Changing a minibinder against a prophage protein

The target is a prophage protein, or possibly one domain of it: MEIINMKTIAYQTIKSIADIKLVTTSYPDTFTVYPVAIYSTQHKSHFRDSDMNELLTKWTITIDLFLDQGSLTGITNQLIAKFSAMGFSNDVGDENLSGISRVFIKFTGIVDNAMNRVYEK

The starting design is a 70-residue minibinder: MRFSDYSKEERKGIIEALELFRDLVREARAEGQKEISDPERILMNIRRFLESKFDKDDPEVLELLKKYFN

The two are predicted to dock like this:
């Protein structure tokens, strides 16, 4: 059984926020587009059954947001709500770097890979 | 807990996540994919969240479950 690819899911979730102009996995040498979200993912097995199927996976998703003018609060709250719906808890830090707003978010959650049902109509 | 106890932004975020992944499932099926997809599996995780976080008799949650999963 394949685990859910939260790297792809996280990208789609972050990209769905219209105010974010760039979503990437690499920090640019020079920041030219704002708001920008730079994200990364890590995972490890949380539970395997007797056939070695990974039924539960622990994921960590980190998002580093940068904005040159204005507030990241709206974007941050939208991300928290979307990832919370998927079962992720969060830890948020913020700072101002010479007029550039930065918010760093760490999402942690256990993802159930065994949900293989067609839902009813 | 009641769905209305969440802020307006929190409620909007949940609804937009449901619509995002429902749309991704529809796109995959329109392209001929027959296996359960990762967006579909995420929808099931969101359903579990809604059912566990909020009261079973919450009319707003029941409406969301009907709209997105029925």
């Amino acid at each position: 059984m394949e685990i859910i690819n939260m790297k792809t899911i996280a990208y789609q979730t972050i990209k769905s926020i219209a105010d974010i102009k760039l979503v990437t996995t690499s920090y640019p040498d020079t920041f030219t587009v704002y708001p920008v979200a730079i994200y990364s993912t890590q995972h490890k097995s949380h539970f395997r059954d007797s056939d070695m199927n990974e039924l539960l996976t622990k994921w960590t998703i980190t998002i580093d947001l940068f904005l040159d003018q204005g507030s990241l609060t709206g974007i941050t709250n939208q991300l928290i709500a979307k990832f919370s719906a998927m079962g992720f808890s969060n830890d948020v830090g913020d700072e101002n770097l010479s007029g550039i707003s930065r918010v760093f978010i760490k999402f942690t959650g256990i993802v159930d890979n065994a949900m293989n049902r067609v839902y009813e109509k | 807990m009641r769905f209305s106890d969440y802020s307006k932004e929190e409620r909007k975020g949940i609804i937009e996540a449901l619509e995002l992944f429902r749309d991704l499932v529809r796109e995959a099926r329109a392209e001929g994919q027959k296996e359960i997809s990762d967006p579909e599996r995420i929808l099931m995780n969101i359903r579990r969240f809604l059912e566990s976080k909020f009261d079973k008799d919450d009319p707003e949650v029941l409406e969301l479950l009907k709209k997105y999963f029925n």

The site spans two helical stretches of the target, around I9 and K82, and loops near both ends of its chain. It mixes nonpolar side chains with polar and charged ones, and the binder meets it mainly with two helices. Nothing here is measured in a lab: structures and outcomes alike are computed. Each candidate is made from, and compared with, the best design so far, called the parent.

Can I order I to L at position 46 without worrying about losing binding? No, predicted binding drops sharply. In the parent, I46 on helix 2 rests against target A85 and M86, whereas the candidate has no reliable placement. Leucine is just as large but branches differently, so shape probably matters here.

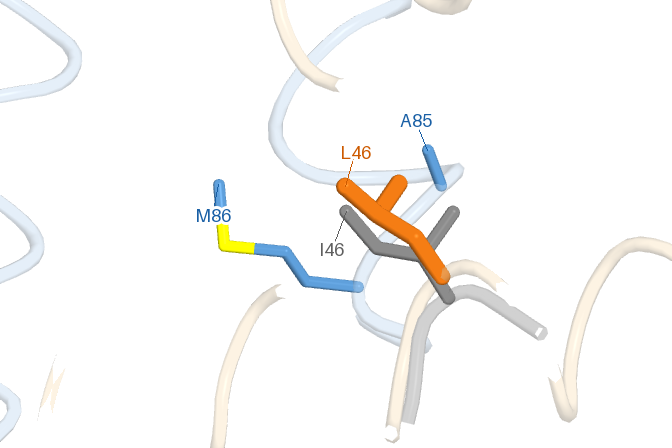
I to L at position 46, laid onto the parent's pose, with the old side chain gray, the new one orange, and target A85 and M86 blue. In every panel, a dashed line is a polar contact in that particular model; some don't hold up in repeat predictions, and the text doesn't count them.

With E to F at position 40 and F to Y at position 49, does the candidate bind better or worse than the parent? Worse, in the prediction. On helix 2, position 40 only grazes the target either way. F49 lies against target S84 and A85, while Y49 keeps only A85. Binder D38 also loses target I9, and binder I46 loses target M86. The added hydroxyl may shift the helix, but neither change is tested alone.

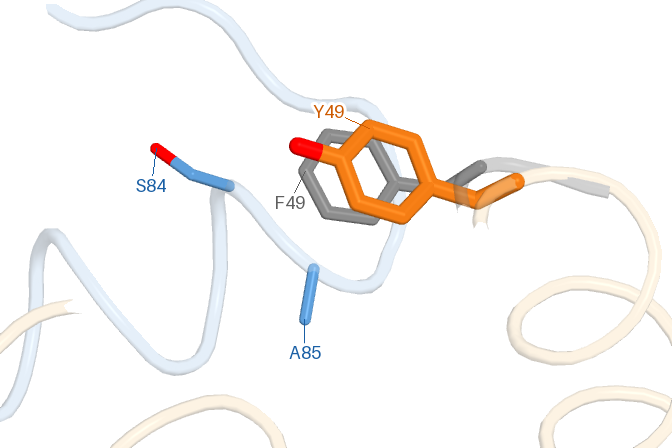
F to Y at position 49, beside target S84 and A85.

Do E to V at position 40 and R to V at position 48 weaken or strengthen the grip? They weaken the predicted grip greatly, leaving no dependable pose. The parent's R48 forms a salt bridge with target D112 and leans on target M115. Valine lacks both the charge and the reach, a plausible cause, though position 40 may contribute.

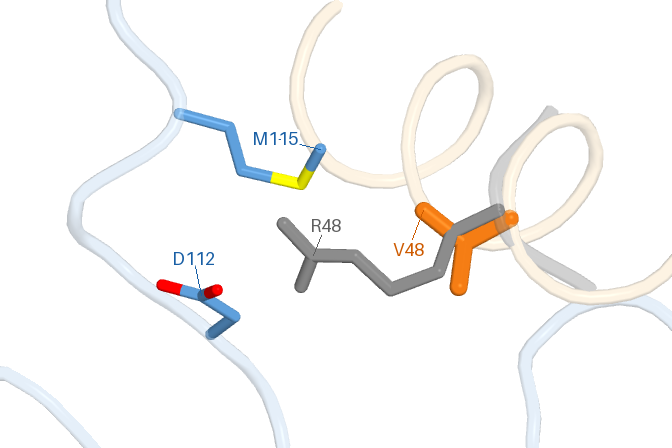
R to V at position 48, laid onto the parent's pose near target D112 and M115.

Is R to L at position 29 safe to order? No, binding is expected to fall steeply, and the binder's placement becomes uncertain. R29, on helix 1, has no lasting contact with the target, so the contacts do not explain this result.

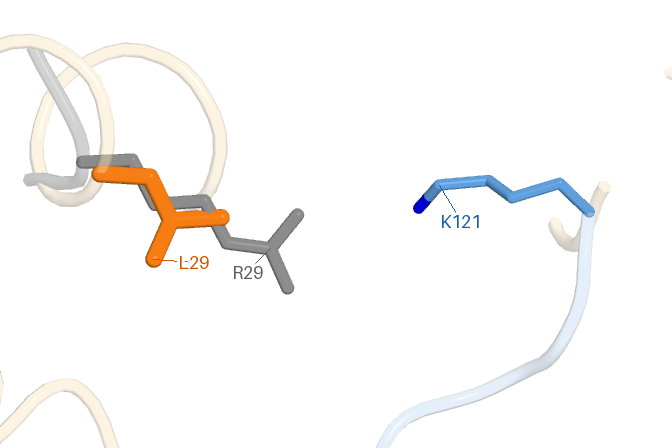
R to L at position 29, laid onto the parent's pose with target K121.

Does a candidate with A to S at position 17 and S to N at position 52 bind better or worse? Far better, by prediction, and it becomes the parent. Position 17 on helix 1 just brushes target K82 before and after, and position 52 on helix 2 has no steady partner. Elsewhere, binder G13 gains a backbone hydrogen bond to target K82, and binder L20 moves from target S16 to Q12. Binder R41 and I42 give up contacts with target N113 and I4, respectively. The binder may be settling differently, but neither change can take the credit alone.

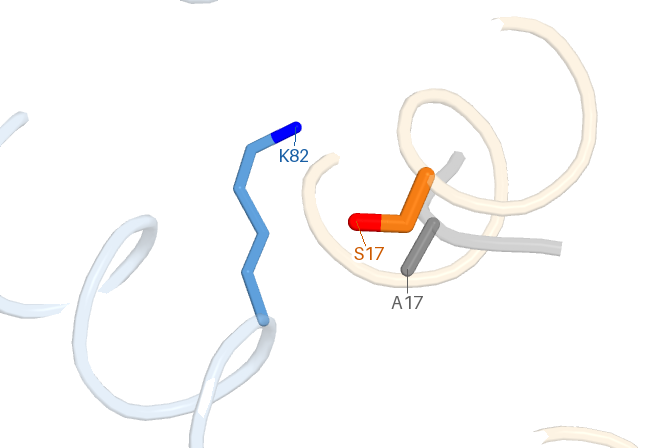
A to S at position 17, beside target K82.

Would E to H at position 9 with L to G at position 20 loosen or tighten the hold? The modelled hold is much looser, with no clear pose. In the parent, these helix 1 residues touch target G74 and Q12, respectively. Glycine removes a packing side chain and tends to destabilize helices, though the histidine could also be responsible.

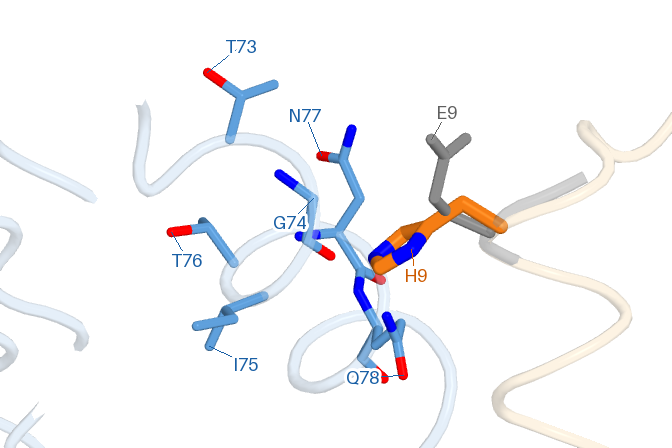
E to H at position 9, laid onto the parent's pose near target G74, N77 and Q78.

Can I make E to Y at position 16 and keep binding? No, computed binding falls a long way, and no convincing complex forms. E16 on helix 1 pairs with the positive charge of target K82. Tyrosine is neutral and bulky, so losing that salt bridge is the likely cost.

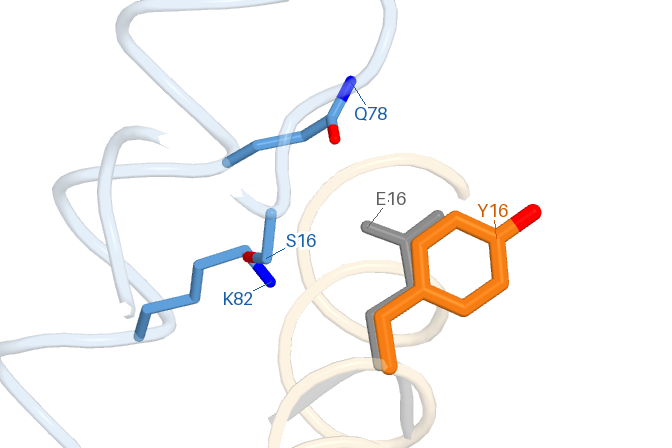
E to Y at position 16, laid onto the parent's pose near target S16, Q78 and K82.

I am considering F to A at position 21: is it better or worse than the parent? Much worse in predicted binding, with no settled pose. The ring of F21 reaches from helix 1 to target I9 and M86, linking both helical stretches of the site. Alanine probably leaves a hollow in this nonpolar patch.

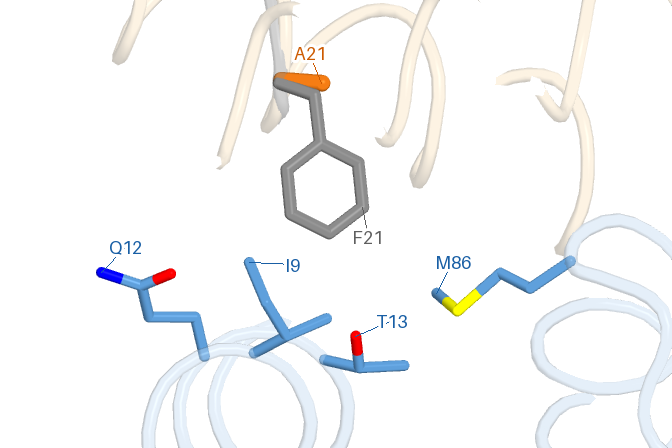
F to A at position 21, laid onto the parent's pose near target I9, Q12, T13 and M86.

Do E to K at position 16 and N to F at position 45 weaken or strengthen binding? They are predicted to weaken it severely, and the pose is unresolved. Lysine puts a like charge where binder E16 pairs with target K82. On helix 2, N45 skims target A85 and M86, where a ring might crowd the fit. Either could explain the loss.

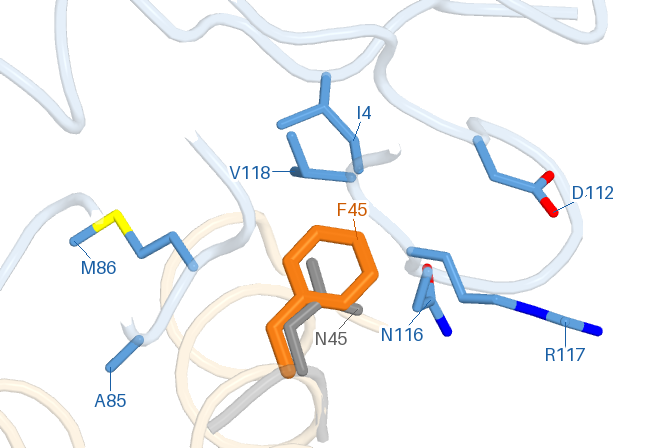
N to F at position 45, laid onto the parent's pose near target I4, A85 and M86.

Can I order G to A at position 13 without losing binding? Yes, predicted binding improves, and this candidate becomes the parent. A13 on helix 1 keeps glycine's backbone hydrogen bond to target K82 and adds packing against target Q78 and K82. Binder E9 also gains a hydrogen bond to target N77 and contact with Q78. The methyl group seems to fill a small space, and may also steady the helix.

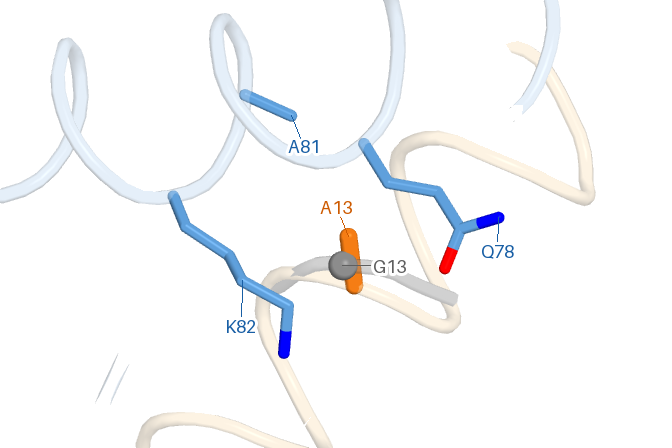
G to A at position 13, beside target Q78, A81 and K82.

How does L to Y at position 20 with M to Y at position 44 compare with the parent? Its modelled binding is far worse. Y20 keeps leucine's contact with target Q12 and adds S16, but Y44 on helix 2 loses methionine's hold on target M115. Binder E9 loses its hydrogen bond to target N77, and binder I46 leaves target A85. Flexible methionine may fit better than a rigid ring, although the two changes are not separated.

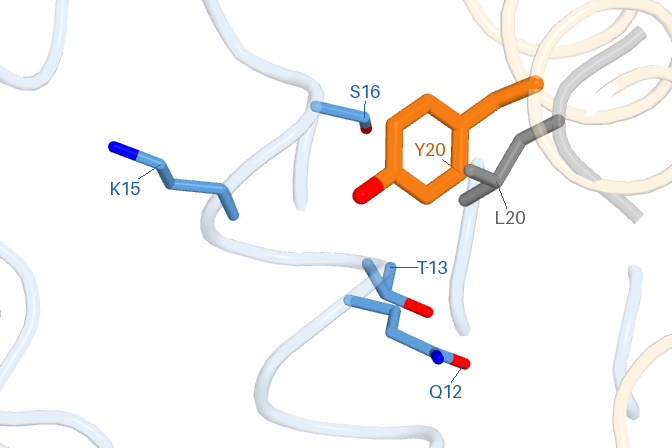
L to Y at position 20, beside target Q12, T13, K15 and S16.

What do E to K at position 16 and D to T at position 38 do to the grip? They greatly weaken it in the prediction, which offers no trustworthy pose. Lysine again replaces the acidic partner of target K82. D38 on helix 2 nestles against target I4 and I9 and hydrogen bonds to the backbone of target N5, an arrangement that branched, neutral threonine may not reproduce.

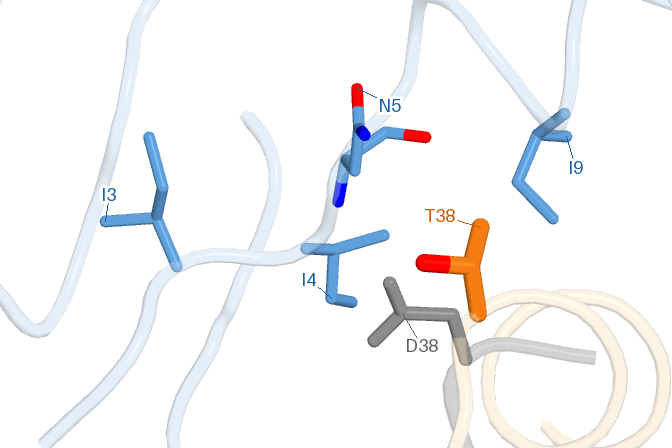
D to T at position 38, laid onto the parent's pose near target I3, I4, N5 and I9.

Is it safe to order L to T at both positions 20 and 24? No, expect a large drop, as the candidate cannot be placed with confidence. Both helix 1 leucines lie against target Q12. Threonine is shorter, more polar and less suited to helices, so packing and folding may both suffer.

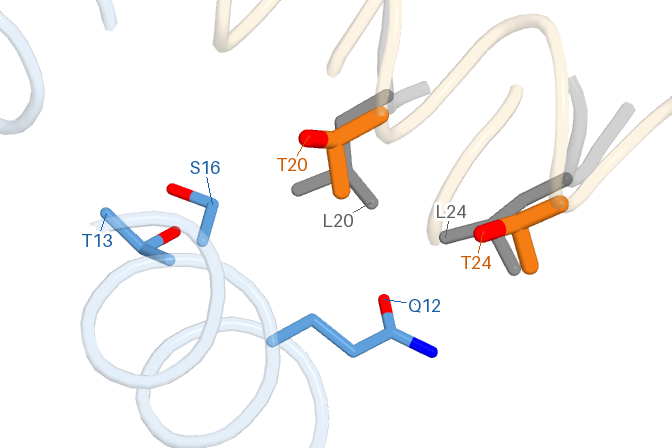
L to T at positions 20 and 24, with target Q12, T13 and S16.

Is binding better or worse with E to H at position 9 and F to Y at position 21? Far worse, as computed, with the pose in doubt. Histidine may not preserve binder E9's hydrogen bond to target N77 or its contact with Q78. Tyrosine would bring a hydroxyl toward the nonpolar target I9 and M86. Their separate effects are unknown.

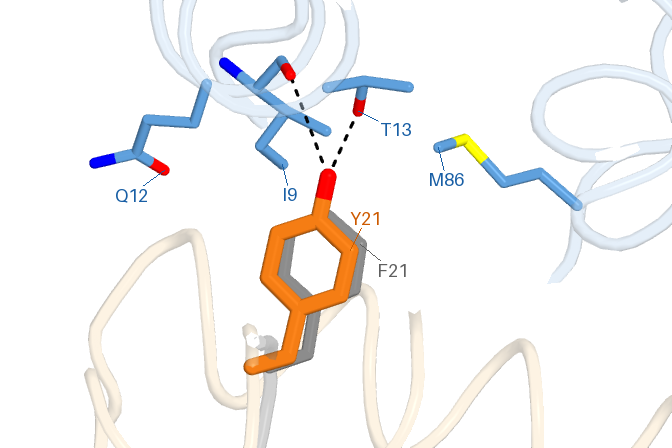
F to Y at position 21, with target I9, Q12, T13 and M86.

Do E to A at position 10 and L to P at position 24 loosen or tighten the grip? They loosen the predicted grip greatly. On helix 1, E10 rests on target A81, which A10 hardly reaches, and P24 loses leucine's contact with target Q12. Binder D38 also slips from target I9. Proline may distort the helix, though the shorter side chain at position 10 could matter too.

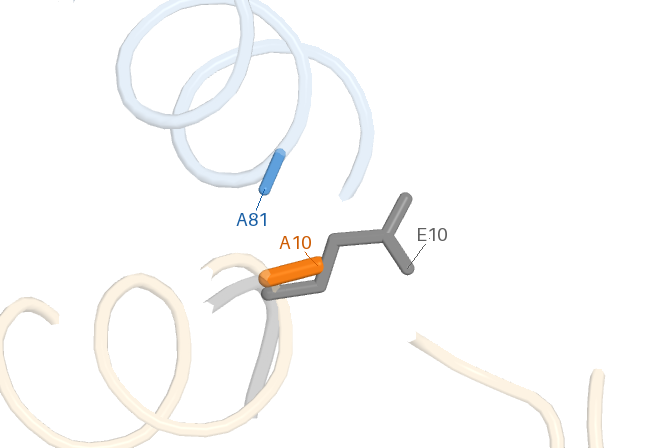
E to A at position 10, beside target A81.

Can I order S to A at position 17 with D to N at position 38 and keep binding? No, a large loss is predicted. Position 17 still only brushes target K82. N38 retains target I4 but loses aspartate's contact with I9 and its hydrogen bond to the N5 backbone. An amide may accept that bond less well than a carboxylate, but undoing the earlier change at position 17 could also contribute.

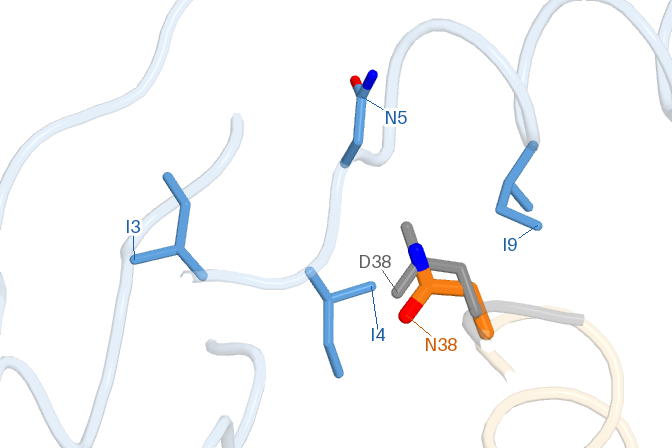
D to N at position 38, beside target I3, I4, N5 and I9.

The best design carries G to A at position 13, A to S at position 17 and S to N at position 52, and is predicted to bind far better than the start, with a confidently modelled interface: MRFSDYSKEERKAIIESLELFRDLVREARAEGQKEISDPERILMNIRRFLENKFDKDDPEVLELLKKYFN

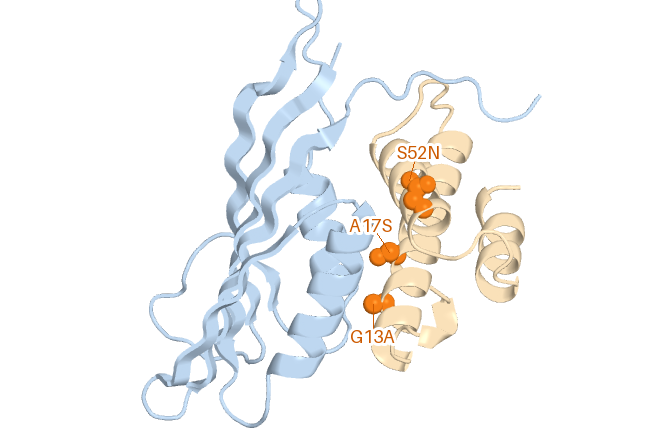
The final complex, with the target pale blue, the binder pale orange and side chains that differ from the start as orange spheres.

The predictions favor a closely fitted nonpolar center, with binder F21, I42 and I46 covering target M6, I9, A85 and M86. Single changes support a large ring over alanine at position 21 and isoleucine over leucine at 46. Beside target K82, they support an acidic side chain at position 16 and alanine over glycine at 13. They also favor keeping binder R29, for reasons the contacts do not reveal.

Less direct evidence, from paired changes, favors binder S17 with N52, leucines at 20 and 24 against target Q12, and phenylalanine at 49 against target A85. It also favors hydrogen bonds from binder E9 and D38 to target N77 and the N5 backbone, with binder M44 against target M115 and arginine kept at 48. The predictions argue against removing the negative charge at position 16, adding hydroxyls to the interface rings, or putting glycine, proline or threonine in place of the contact leucines on helix 1.